The target was a helix-turn-helix protein from Aminobacter sp. MSH1: MITPEQCRAARALVDLSREELANLSGTAHRTIVDFERAARQPRAATLDALRRALEQAGVIFLADGEQIAGGAGVRMTVGNLPCT

The starting binder was an antibody Fv: VH: DVQLQESGPSLVKPSQTLSLTCSVTGDSVSSRRWSWIRKFPGNRLEYMGYVSSAGITYYNPSLKSRISITRDTSKNQYYLDLNSVTTEDTATYYCANSFMSYWGQGTLVTVSA VL: DIVLTQSPATLSVTPGNSVSLSCRASQSLGFNLHWYQQKSHESPRLLIKYARFRMSGIPSRFRGRGRGTRFRLSINSVETEDFGMYFCQQRLTGPPTFGGGTKLEIK

Predicted complex (target, then binder):
Amino acid sequence: MITPEQCRAARALVDLSREELANLSGTAHRTIVDFERAARQPRAATLDALRRALEQAGVIFLADGEQIAGGAGVRMTVGNLPCT
Amino acid sequence: DVQLQESGPSLVKPSQTLSLTCSVTGDSVSSRRWSWIRKFPGNRLEYMGYVSSAGITYYNPSLKSRISITRDTSKNQYYLDLNSVTTEDTATYYCANSFMSYWGQGTLVTVSA
Amino acid sequence: DIVLTQSPATLSVTPGNSVSLSCRASQSLGFNLHWYQQKSHESPRLLIKYARFRMSGIPSRFRGRGRGTRFRLSINSVETEDFGMYFCQQRLTGPPTFGGGTKLEIK
């Protein structure tokens, strides 16, 4: 399940605004704004729609310790701040 | 706005190294990924590779053993070296930013004896 | 590598009429398909990213659509400055690849 921070970082990696992501994912723009502010947790189906759109834009999401071949990216070290 | 300008020789002999410079203004070479693309006679475009903000490179597998992309952050420039050229490397060479939304004007390099 | 096939190779049109350009991918791209314009003696210009989003400064007469393996670029009421080459591009997997182009020319 993607986090607010992962969503912001993924959008930056593939040059998508929140409005563009809303269009591609079929999600209301306000829902993305509130999610990325950590003001509101969307339903699981909404989080899945956001993730799928970002994956189709070329993002690879990694679980903790997961290694998948890909391009240049960023990841947090193990034991850093938990995602909210 | 970001501007990119290619420079280098317009004529290179077969078996030599083609060397080009991209000068960047309006952005820092160290702050993002920068690309080289070429366009052959007949309008075929080929992505050549990039150098990242961390200095990590990616090269099109078709060019892997012949291509080198480097940078000089103090001059705000990045470079293309293509080794062992043949006449098939005759093309217009472009530099471009990470999303290929800004391109240089292009420079025609002819490989001829 | 992903192959992009553009058709037609050449499209002749009278200014004021509308046209549609085709790009077909050898495998699904989702929406990771981008359109460039290149006029004579100019560098390529990114028109549309992710199949449908016009870049800043691109006239609304340019519209992109499609998903998966089939994409189209429409130009409503073609203007004289629109003549030139049009390329599609994918950046989803492997090296980025471009289509062979469509030449838009005056009839």

The site comprised the target's helical residues Ala12, Leu13, Val14, Glu20, Asn23, Leu24, Ala53, Gln56 and Ala57, and its loop residues Asp15, Leu16 and Gly58. Binder residues are marked HC (heavy chain) or LC (light chain) and numbered sequentially along each chain; unmarked residues belong to the target. All structures and binding outcomes were computed predictions, not measurements.

At the start, LC Tyr50 in CDR-L2 lay against Val14, Leu16 and Ala57 and hydrogen-bonded to the Val14 backbone. Beside it, framework residue LC Lys49 formed salt bridges with Asp15 and Glu20 and a hydrogen bond to the Asp15 backbone. LC Arg52 hydrogen-bonded to Asn23 and touched Leu24, while LC Phe53 covered Glu20, Asn23 and Leu24. In CDR-L1, LC Phe31 rested on Leu24, Ala53, Gln56 and Ala57, and LC Asn32 hydrogen-bonded to the Ala57 backbone. Framework residue LC Arg67 hydrogen-bonded to Gln56, and HC Phe99 in CDR-H3 met Leu13, Val14 and Asp15. Each variant was made from the best design so far, called the parent sequence.

The first variant, LC Tyr50Trp + Arg52Tyr + Phe53Tyr, was predicted to impair binding severely. It yielded no reliable pose, so its contacts were unknown. Tryptophan is larger than tyrosine and places its hydrogen-bond donor differently, which may have spoiled the fit near Val14, although the other edits could also have been responsible.

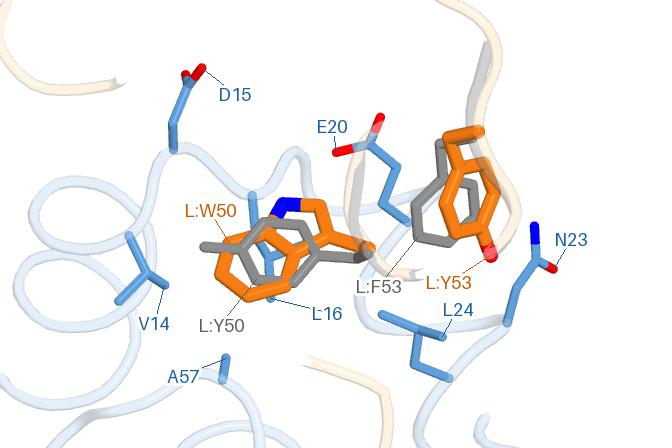
LC Tyr50Trp + Phe53Tyr near Val14, Leu16, Glu20 and Leu24, with old side chains gray, new ones orange and target residues blue. The close-ups each come from a single predicted structure, whose polar contacts are dashed; the text follows the consensus of the predictions, so the two can differ.

LC Phe31His + Leu92Ile was predicted to impair binding. The smaller, more polar histidine kept Leu24 but gave up the packing against Ala53, Gln56 and Ala57. LC residue 92 only grazed the target before and after, so the lost ring contacts seemed the likelier cause.

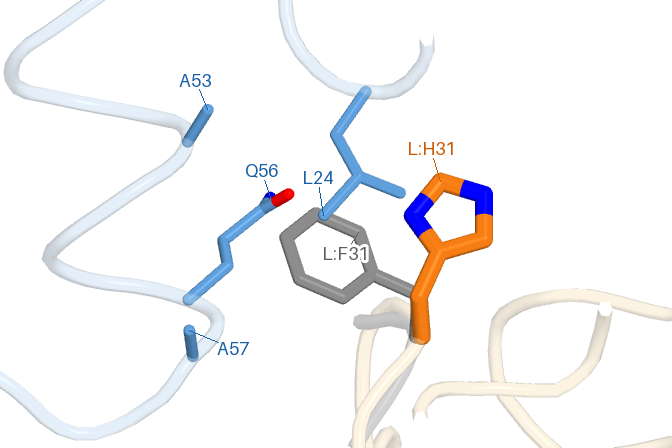
LC Phe31His beside Leu24, Ala53, Gln56 and Ala57.

For LC Tyr50Gly + Arg52Ser + Phe53Ile, the prediction was greatly impaired binding. The complex could not be modelled with confidence. Shrinking these side chains together plausibly removed much of the surface that CDR-L2 had laid over Val14, Leu16 and Leu24.

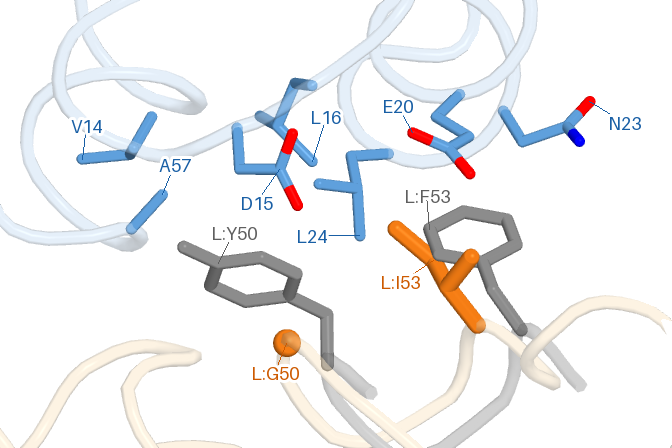
LC Tyr50Gly + Phe53Ile with Val14, Leu16, Glu20 and Leu24.

LC Leu29Ile + Tyr50Phe + Phe53Pro impaired predicted binding. LC Phe50 preserved the ring's packing but, lacking a hydroxyl, lost the hydrogen bond to Val14. LC Pro53 no longer reached Asn23, and LC residue 29 stayed peripheral. Elsewhere, LC Arg67 lost its bond to Gln56 and LC Phe31 left Ala57. New hydrogen bonds from LC Phe31 and LC Arg52 to the target backbone apparently did not compensate.

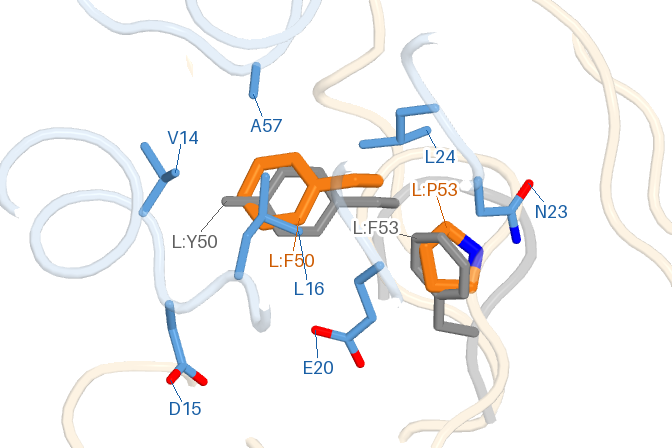
LC Tyr50Phe + Phe53Pro near Val14, Leu16, Asn23 and Leu24.

Next came LC Phe31Val + Lys49His, which was predicted to impair binding. No dependable pose emerged. Histidine is shorter than lysine and mostly neutral, so it was probably a poor partner for Asp15 and Glu20, while valine offered less surface to Leu24 and its neighbours.

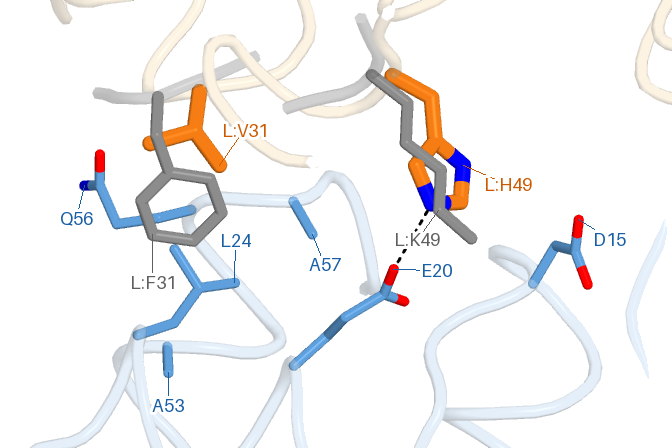
LC Phe31Val + Lys49His with Asp15, Glu20, Leu24 and Gln56.

Modelled binding was badly impaired by LC Phe31His + Tyr50Arg. Without a trustworthy structure, the cause could only be inferred: a flexible, charged arginine seemed ill suited to the nonpolar patch of Val14, Leu16 and Ala57, and histidine had already shown reduced packing at LC position 31.

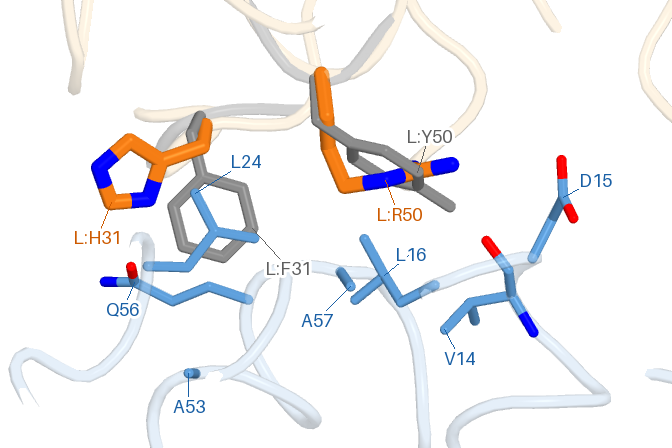
LC Phe31His + Tyr50Arg laid onto the parent's pose, near Val14, Leu16, Leu24 and Ala57.

LC Arg52Ile + Phe53Leu was predicted to improve binding. Isoleucine surrendered the hydrogen bond to Asn23 but stayed against Leu24, and leucine covered Glu20, Asn23 and Leu24 as phenylalanine had. LC Phe31 gained a backbone-to-backbone hydrogen bond with Gln56 while losing its packing on Ala53 and Ala57, and HC Phe99 lost Leu13. Compact aliphatic side chains may have suited the helix around Leu24 better, though neither edit was tested alone. This variant became the parent sequence.

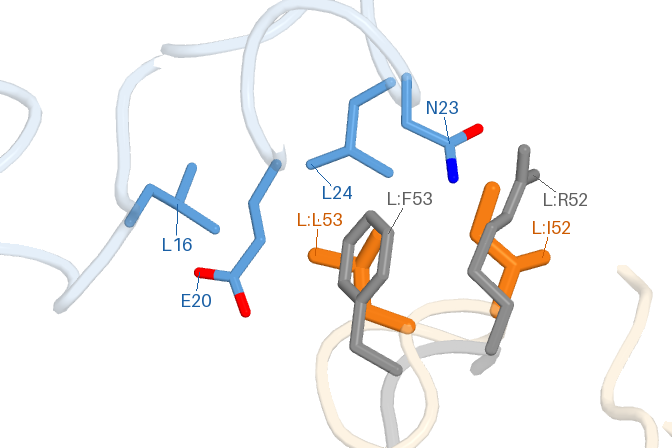
LC Arg52Ile + Phe53Leu beside Leu16, Glu20, Asn23 and Leu24.

With LC Phe31Trp + Asn32Gly, predicted binding improved. Tryptophan retained the packing on Leu24 and Gln56 and the backbone bond to Gln56. Glycine lost the asparagine's bond to Ala57 and merely brushed Gln56. These contacts did not explain the gain, although a broader ring beside a flexible glycine may have fitted more closely. Both edits were carried forward.

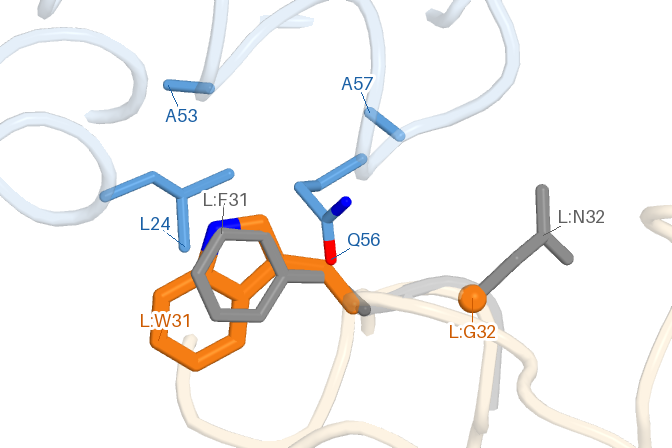
LC Phe31Trp + Asn32Gly near Leu24, Ala53, Gln56 and Ala57.

LC Tyr50Val + Leu92Ile was predicted to impair binding sharply. Valine touched Leu24 and Ala57 but lost the packing on Val14 and Leu16, along with the backbone hydrogen bond. LC Trp31 picked up Ala53, and LC residue 92 remained marginal. The likely lesson was that a hydrophobic side chain could not replace tyrosine without its reach and hydroxyl.

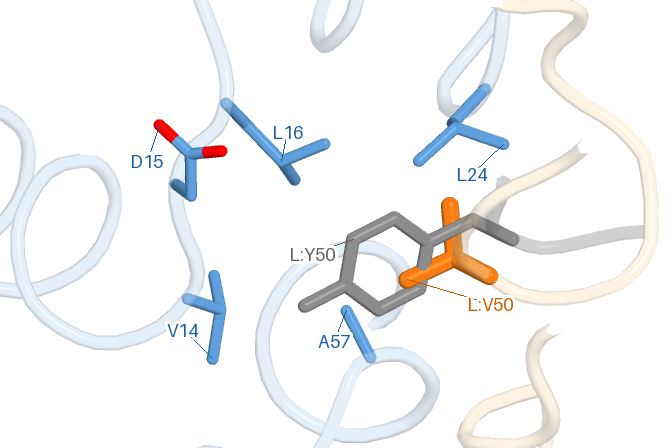
LC Tyr50Val among Val14, Asp15, Leu16, Leu24 and Ala57.

The variant HC Ser52Asn + LC Trp31Tyr + LC Gly94Leu impaired computed binding. Tyrosine made the same contacts with Leu24 and Gln56 as tryptophan, and the other positions had no lasting contact before or after. The contacts therefore left the result unexplained; a smaller ring or altered loop shapes were possible causes.

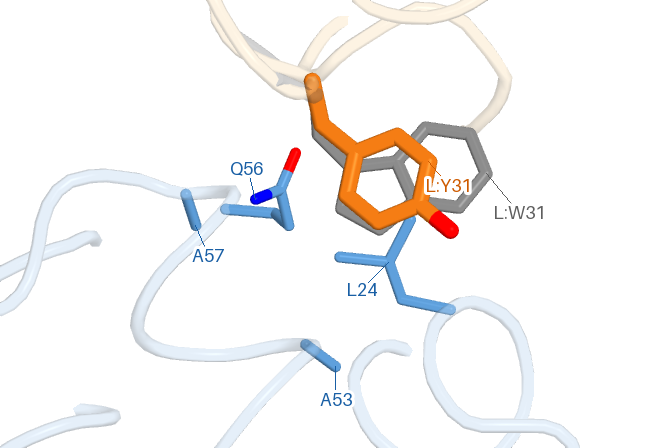
LC Trp31Tyr with Leu24, Ala53, Gln56 and Ala57.

HC Phe99Ile + LC Leu29Phe was predicted to impair binding greatly. Where the HC ring had lain across Val14 and Asp15, isoleucine scarcely reached Asp15. LC residue 29 still only skimmed Gln56, but nearby LC Trp31 lost its backbone bond to Gln56 and gained contact with Ala53. Either the missing ring or a disturbed CDR-L1 could have accounted for the decline.

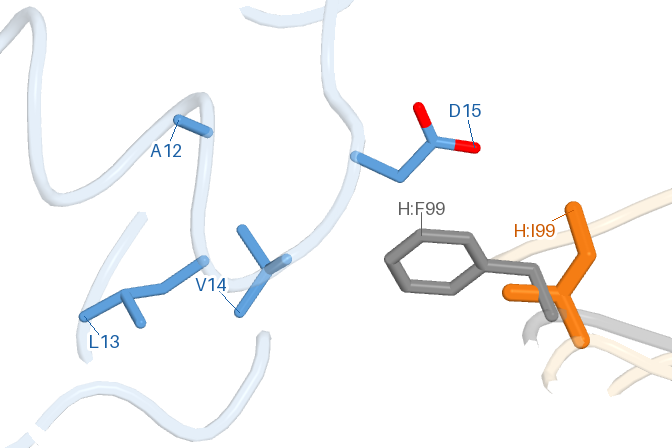
HC Phe99Ile beside Ala12, Leu13, Val14 and Asp15.

In LC Tyr50Arg + Ile52Leu + Leu92Ser, modelled binding was heavily impaired. The antibody could not be placed reliably on the target. The same had happened with the earlier arginine at LC position 50, which pointed to that edit without isolating it.

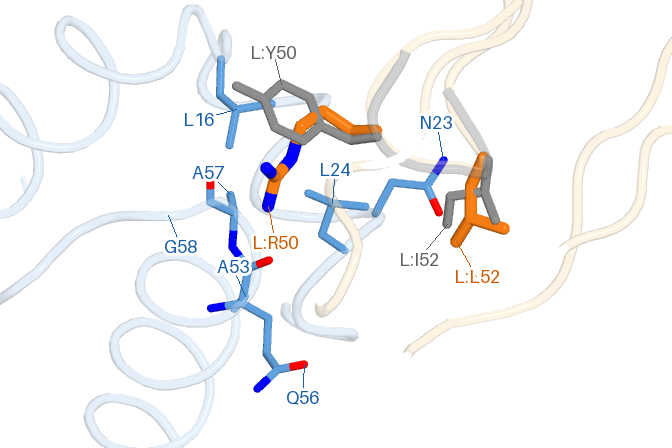
LC Tyr50Arg + Ile52Leu laid onto the parent's pose, near Leu16, Asn23, Leu24 and Ala57.

HC Phe99Glu + LC Gly32Arg was predicted to impair binding severely. Glutamate replaced aromatic packing with a negative charge close to Asp15, and the salt bridge between LC Lys49 and Asp15 disappeared. LC Arg32 gained packing against Ala57 and Gly58, but charge repulsion and the lost contacts probably outweighed it.

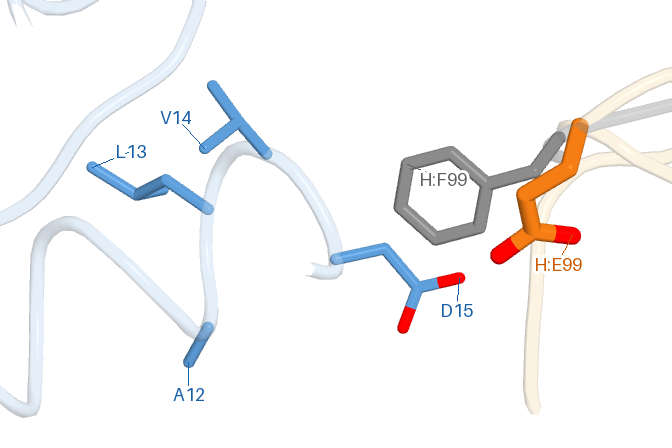
HC Phe99Glu near Ala12, Leu13, Val14 and Asp15.

The pair LC Gly30Arg + Lys49Ile strongly impaired predicted binding. No credible pose was found. Isoleucine cannot form the salt bridges that lysine had made with Asp15 and Glu20, and an arginine added at LC position 30, which had lain near Gln56, was presumably too distant to substitute.

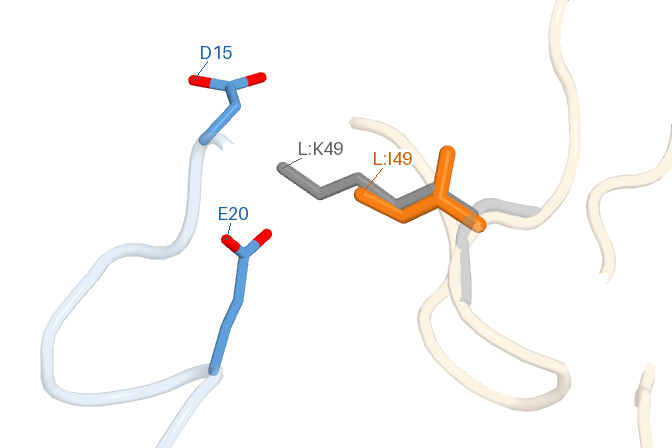
LC Lys49Ile laid onto the parent's pose, with Asp15 and Glu20.

HC Ile56Gly + Ser98Arg + Met100Phe was predicted to improve binding. None of the original residues had held a steady contact with the target, but the long HC Arg98 now hydrogen-bonded to the Leu13 backbone. That bond was the most visible explanation, although HC Gly56 and HC Phe100, still without stable contacts, might have helped by shaping their loops. All three edits entered the parent sequence.

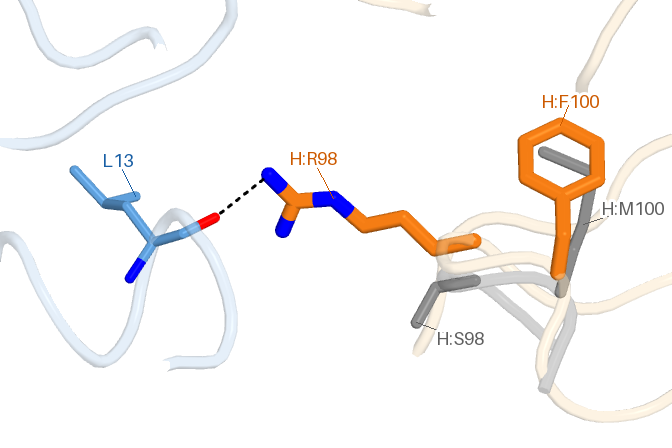
HC Ser98Arg + Met100Phe shown with Leu13.

For LC Lys49Met + Tyr50Phe, computed binding was greatly impaired. The pose was too uncertain to assign contacts. These edits roughly preserved shape while removing the charge that had paired with Asp15 and Glu20 and the hydroxyl available to Val14, suggesting that shape alone was insufficient here.

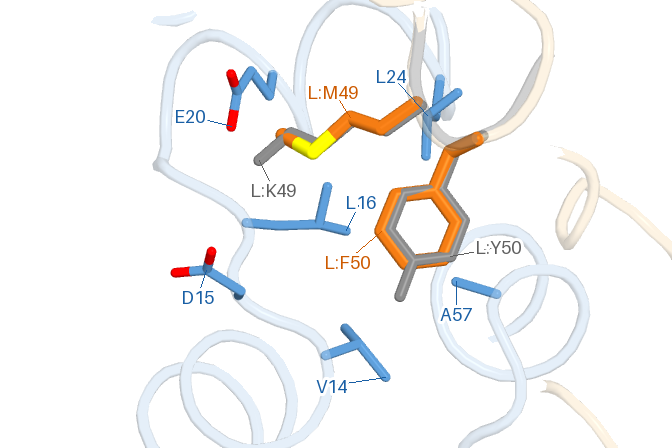
LC Lys49Met + Tyr50Phe near Val14, Asp15, Leu16 and Glu20.

LC Leu29Ile + Gly32Asp + Ile52Leu was predicted to impair binding sharply. The contacts changed too little to explain it: LC Leu52 still rested on Leu24, LC Ile29 grazed Gln56, and LC Asp32 lightly touched Gln56 and Ala57. One possibility was the cost of bringing a carboxylate near the target's backbone carbonyls.

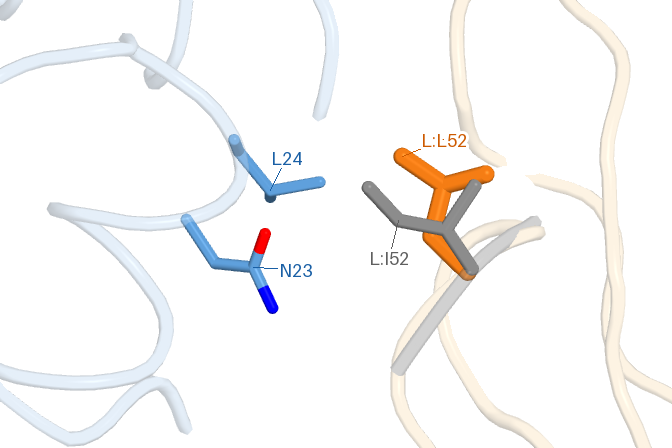
LC Ile52Leu beside Asn23 and Leu24.

The best design overall combined HC Ile56Gly + Ser98Arg + Met100Phe with LC Phe31Trp + Asn32Gly + Arg52Ile + Phe53Leu. Together, these edits were predicted to improve binding greatly over the start, and the interface was modelled with confidence.

Its sequence was: VH: DVQLQESGPSLVKPSQTLSLTCSVTGDSVSSRRWSWIRKFPGNRLEYMGYVSSAGGTYYNPSLKSRISITRDTSKNQYYLDLNSVTTEDTATYYCANRFFSYWGQGTLVTVSA VL: DIVLTQSPATLSVTPGNSVSLSCRASQSLGWGLHWYQQKSHESPRLLIKYAILRMSGIPSRFRGRGRGTRFRLSINSVETEDFGMYFCQQRLTGPPTFGGGTKLEIK

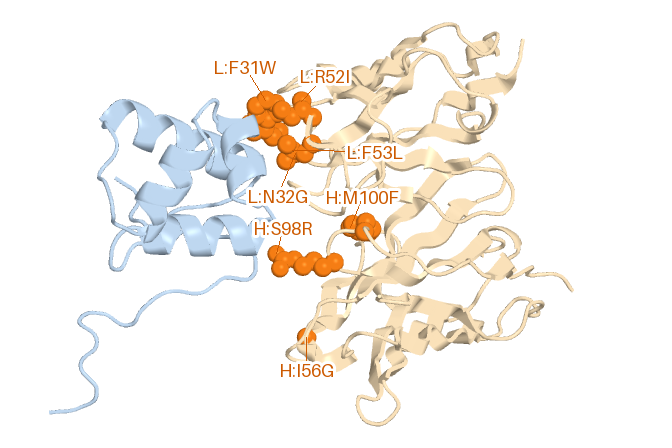
The whole final complex, with the target pale blue, the binder pale orange and side chains that differ from the start as orange spheres.

Against this target, the predictions favored a binder that covered the nonpolar surface of Val14, Leu16, Leu24 and Ala57 while satisfying the acids and backbone groups beside it. At the core were LC Tyr50, supplying a ring and a hydroxyl, and LC Lys49, supplying positive charge for Asp15 and Glu20. Around them, the preferred residues were an aromatic HC Phe99 over Val14 and Asp15, a large LC Trp31 paired with a small LC Gly32, and aliphatic LC Ile52 and LC Leu53 against Leu24. HC Arg98 and LC Arg67 added hydrogen bonds to the Leu13 backbone and to Gln56, respectively, although the latter residue was never varied.

The predictions disfavored every variant that replaced LC Lys49, LC Tyr50 or HC Phe99, including one that put an acid beside Asp15. They also went against variants carrying histidine, valine or tyrosine at LC position 31, a charged residue at LC position 32, or leucine in place of LC Ile52. Because edits always came in groups, each of these single-position preferences remained an inference.